# Fitting a minibinder to ribosomal protein L11 methyltransferase

The surface this binder covers on ribosomal protein L11 methyltransferase, from Bacteroidota, combines a patch of strands, a helix rich in aromatic side chains, and loops beside another helix. The binder is helical and 93 residues long.

Target sequence: MDYQKISIQISPFQEWLRDVLNAQLAEIGFDSFVETETGFDAFIPATLYAEESMNEVLEGFSGDFSFDVKSELIADQNWNEEWEKNYFKPLVIGGECMIRAPFHTEYPHAKYEIVIEPNMAFGTGNHETTATIIESILQNDLSGKTILDMGCGTGILSILASMKGAKQITAIDIDKWSYQGTCENAALNNITNIDAKLGDASLLGNEKFDLIFANIHKNVLLNDMESYHKVLNDGGTLIMSGFYTEDIKDIKSKAESLGMKDAGFVEKNNWVAHSFLKPD

Starting binder: MPKKANMTPEEFQEMFDRASIILKSMLEKGSDSALDSVKKQAEYLLQFLEERGDEDAKELIEKVKDANAEDLVTILMKIQKKFSEYLEKLKKQ

Every structure and outcome here comes from computer prediction, with nothing measured in a lab. Each variant is compared with the baseline, the best design up to that point.

## The aromatic helix and its surroundings

The first variant combines R18Q, K63R and M77N, and scores far below the baseline. Originally, binder R18 rests on target Y3, K63 pairs with target D175, and M77 lies against target W83, E84 and N119. The variant cannot be placed reliably, so its contacts offer no explanation.

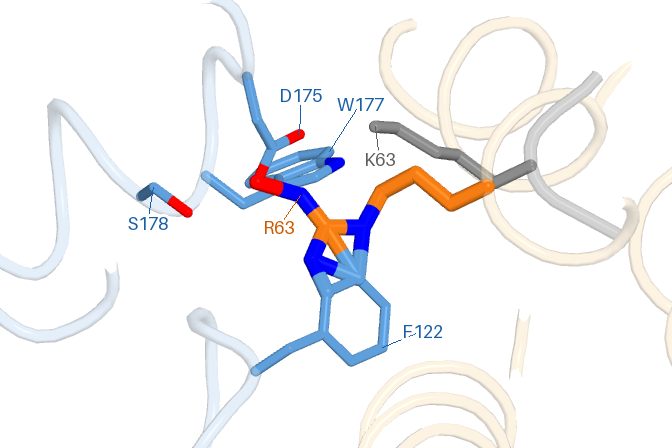
K63R beside target F122, D175 and W177, with the old side chain gray, the new one orange and target residues blue. These views use one predicted model apiece and draw its polar contacts as dashes; only those that persist from model to model count as bonds in the text.

With K24R and M77T, predicted affinity decreases. Arginine keeps contact with target W83 but loses W79 and the salt bridge to E82, while the shorter threonine reaches only target N119. Either edit could be responsible, since both reduce coverage of the aromatic helix.

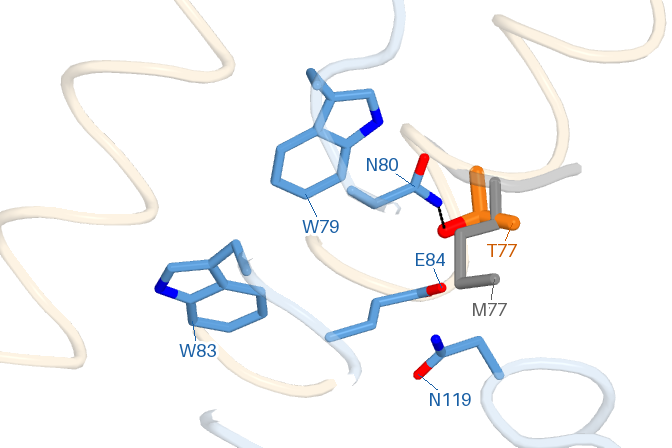
M77T with target W79, W83, E84 and N119.

L27E and E70A make the modelled interaction much weaker. Binder L27 sits against target W83 and Y87, whereas glutamate only grazes W83 and N86. Binder position 70 hardly engages the target either way, so the likelier cause is a charge replacing a hydrophobic contact.

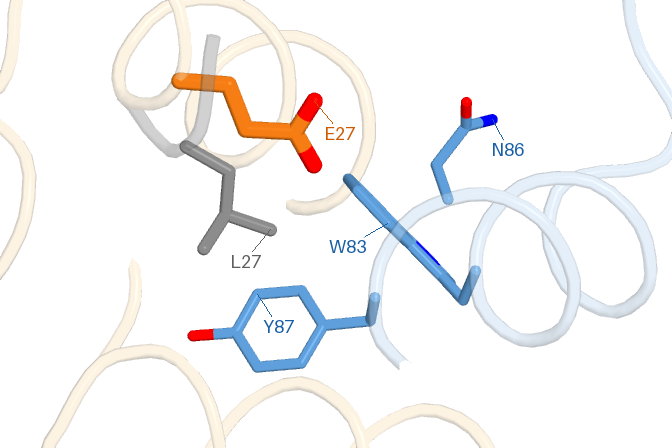
L27E near target W83, N86 and Y87, with the old binder overlaid on the new pose.

A variant carrying R18Q and I21V is predicted to bind worse. Glutamine trades target Y3 for hydrogen bonds to S32 and the D31 backbone. Valine keeps target Y3 and F43 but no longer reaches I74 or W79, suggesting that isoleucine's extra carbon helps bridge the strands and the helix.

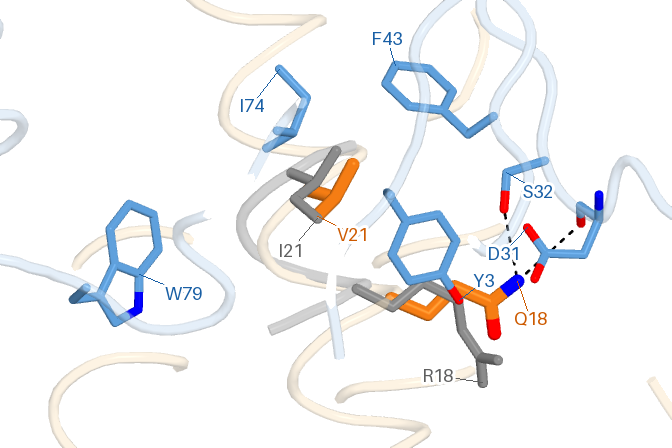
I21V and R18Q among target Y3, D31, S32, F43, I74 and W79.

Pairing S33K with M77K sharply decreases predicted affinity. In the baseline, binder S33 hydrogen-bonds to the backbone of target E35, and M77 leans on target W83. No dependable pose emerges for the variant, though burying a lysine's charge in methionine's place could be costly.

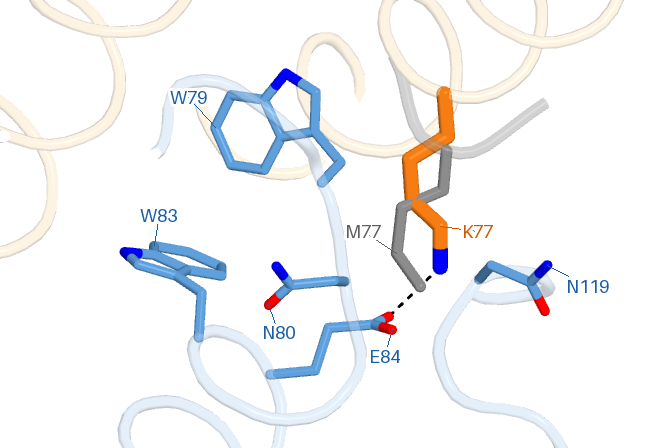
M77K with target W79, W83, E84 and N119.

## Along the binder's first helix

The E14H and I21W variant scores below the baseline. Histidine gains contact with target M1 and Y3, while tryptophan holds target I74 and W79 but gives up Y3 and F43. Both a smaller and a larger residue thus cover only part of isoleucine's site, which suggests that shape matters here, although neither edit is tested alone.

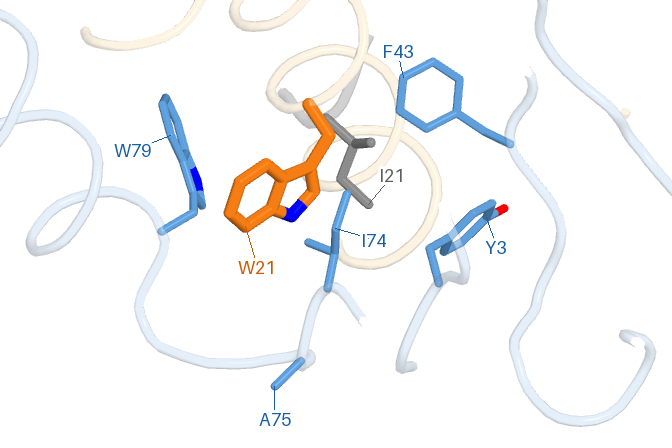
I21W among target Y3, F43, I74 and W79.

Together, F16L, K24E and A34M give a design predicted to bind much more weakly. Leucine loses phenylalanine's contact with target W79. Glutamate also loses W79, and cannot replace lysine's salt bridge to target E82. Methionine settles against target F33 and V34, apparently too little to compensate.

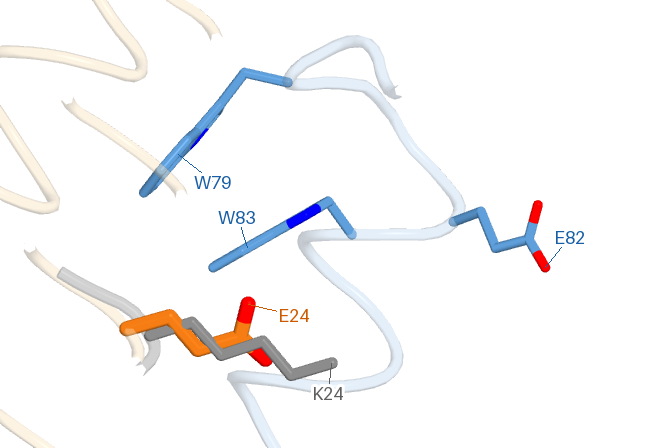
K24E beside target W79, E82 and W83.

Predicted affinity falls steeply with F16E, L23I and I75K. The original side chains meet target W79, W83 and F122, respectively. Putting charges at hydrophobic positions may harm the interface or the binder's fold, but the variant's placement is too uncertain to tell.

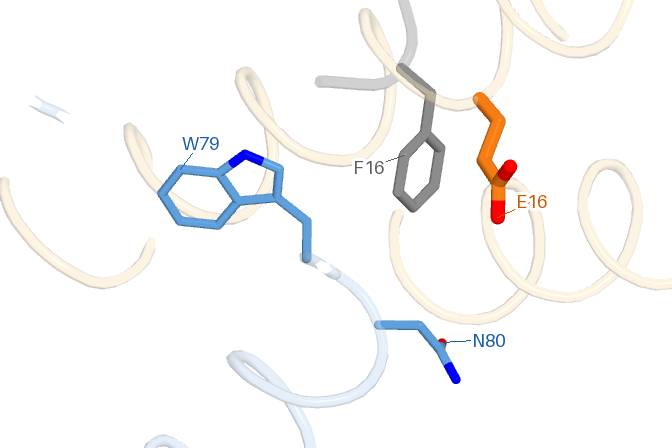
F16E near target W79 and N80, with the variant overlaid on the earlier design's pose.

L27S with K78T scores far below the baseline. Serine loses leucine's hold on target W83 and Y87, and threonine loses lysine's contacts with target N119, F122 and W177. Both replacements seem too short to reach across the interface.

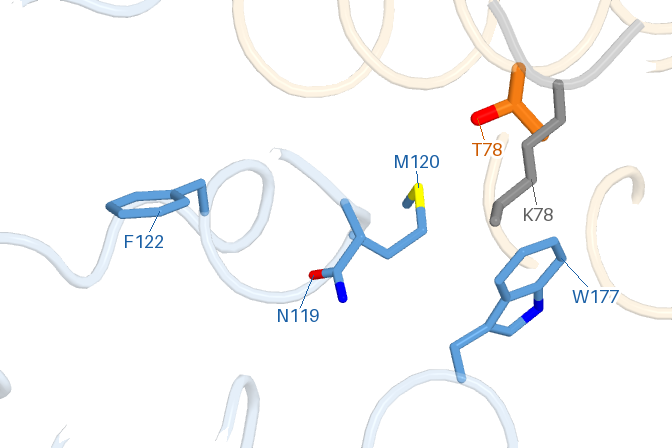
K78T with target N119, M120, F122 and W177.

## Around the target's strands

R18K and L76F leave predicted affinity essentially unchanged. Lysine preserves contact with target Y3 and adds a salt bridge to D31, while binder position 76 goes from brushing target W83 to having no consistent partner. Binder D71 loses its hydrogen bond to target G123, so gains and losses may cancel. Neither edit is kept.

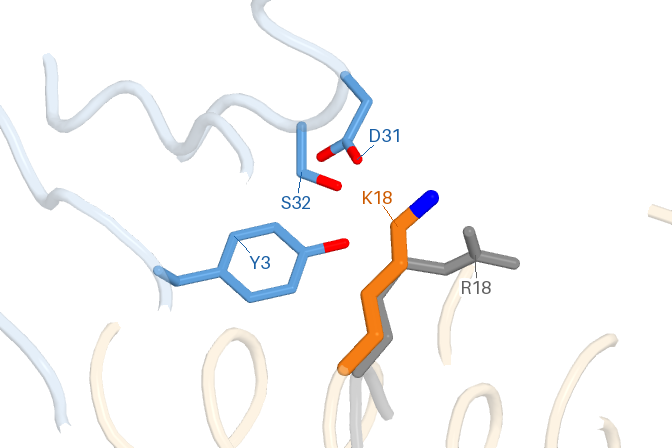
R18K beside target Y3, D31 and S32.

The modelled interaction gets far weaker with F16N and A34Q. Before the edits, binder F16 lies against target W79, and A34 only skims target F33 and V34. Losing the aromatic ring is a plausible cause, but there is no trustworthy pose to support it.

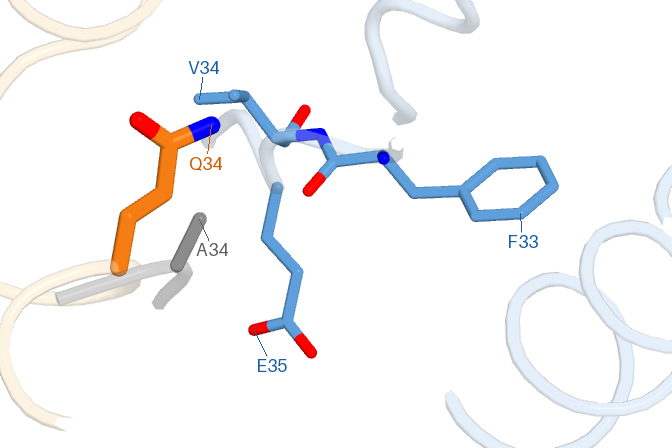
A34Q near target F33, V34 and E35, with the variant overlaid on the earlier design's pose.

A design with R18W, L23W and S33Y is predicted to bind much worse. Bulky rings replace the side chains that meet target Y3, W83 and E35. They may crowd these sites, although the prediction settles on no reliable arrangement.

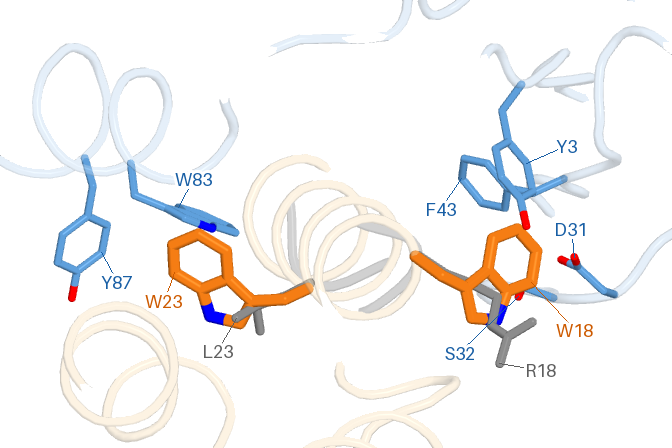
R18W and L23W near target Y3, D31, W83 and Y87, with the variant overlaid on the earlier design's pose.

## The binder's first and fourth helices together

With K29H and T74Y, predicted affinity increases. Histidine stays against target T36, exchanges the salt bridge to D41 for a hydrogen bond, and removes a positive charge near target K5. Where threonine meets target N119 and F122, tyrosine spreads across F88, P118, N119 and M120. Binder K63 and D71 also switch from target F122 to M120.

Broader packing and reduced repulsion could each contribute. Both edits enter the baseline.

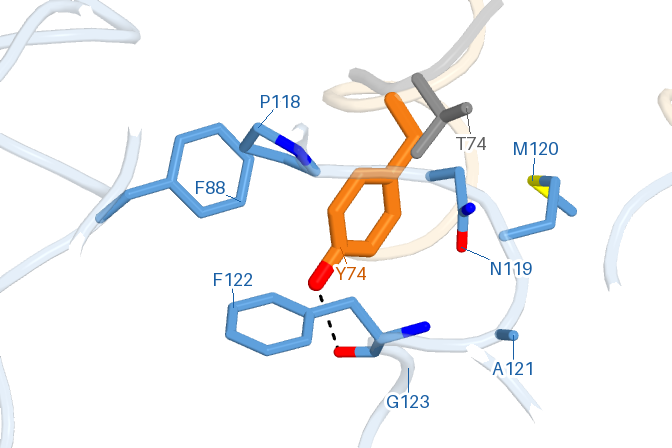
T74Y among target F88, P118, N119, M120 and F122.

Adding Q13K, S25A and E70D makes the modelled interaction stronger. Lysine forms a salt bridge with target D76, where glutamine has no lasting contact. Alanine gives up serine's hydrogen bond to target D41 but stays against V34 and F43, nonpolar neighbours that may suit it better. Aspartate hydrogen-bonds to target Y87, which glutamate only brushes. The gain cannot be assigned to any single edit, and all three carry forward.

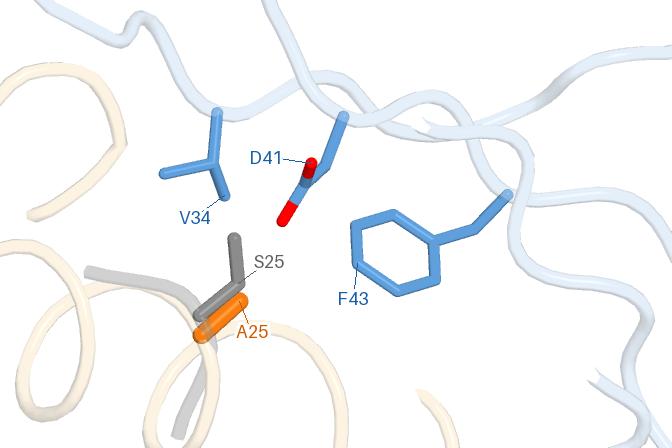
S25A beside target V34, D41 and F43.

Built on that baseline, a variant with S20F, D70L and I75D is predicted to bind more weakly. Phenylalanine touches target W83 as well as W79, but binder F16 and K24 lose W79, perhaps displaced by the larger ring. Leucine forfeits the hydrogen bond to target Y87, and aspartate loses isoleucine's faint contact with target M120. The edits are dropped.

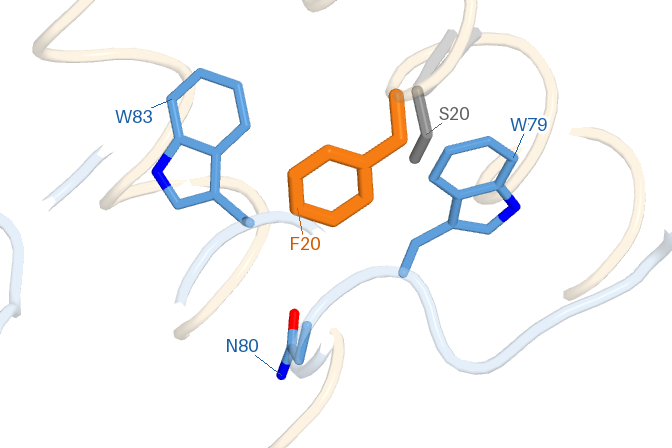
S20F with target W79, N80 and W83.

## The whole interface

The best design carries Q13K, S25A, K29H, E70D and T74Y. It scores far above the starting binder, and its interface is predicted with confidence.

Final binder: MPKKANMTPEEFKEMFDRASIILKAMLEHGSDSALDSVKKQAEYLLQFLEERGDEDAKELIEKVKDANADDLVYILMKIQKKFSEYLEKLKKQ

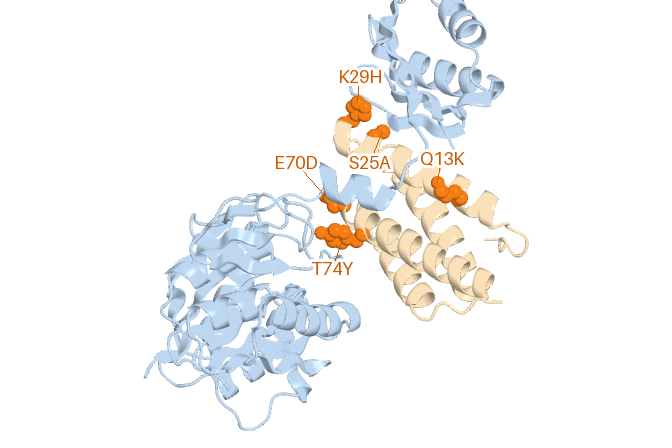
The final complex, with the target pale blue, the binder pale orange and side chains that differ from the start as orange spheres.

Because every variant combines edits, preferences at single positions are inferences. The predictions favor hydrophobic cover for target W79, W83, Y87 and F88, supplied by binder F16, L23, L27, V73 and M77. They also favor isoleucine at binder position 21 to span strands and helix, a small side chain at 25 against target V34 and F43, and tyrosine at 74. In the final model, that tyrosine both lies along the target's loop and hydrogen-bonds to its backbone at N119, F122 and G123.

Around this core, the predictions favor matched polar partners: positive side chains at binder 13, 18 and 24 facing target D76, D31 and E82, and hydrogen bonds from binder 29 and 70 to target D41 and Y87. A long side chain at binder 78 keeps target W177 within reach. They disfavor charged or small polar replacements at binder 16, 27 and 77, charges at 75, and large aromatic rings at 20, 21 and 23.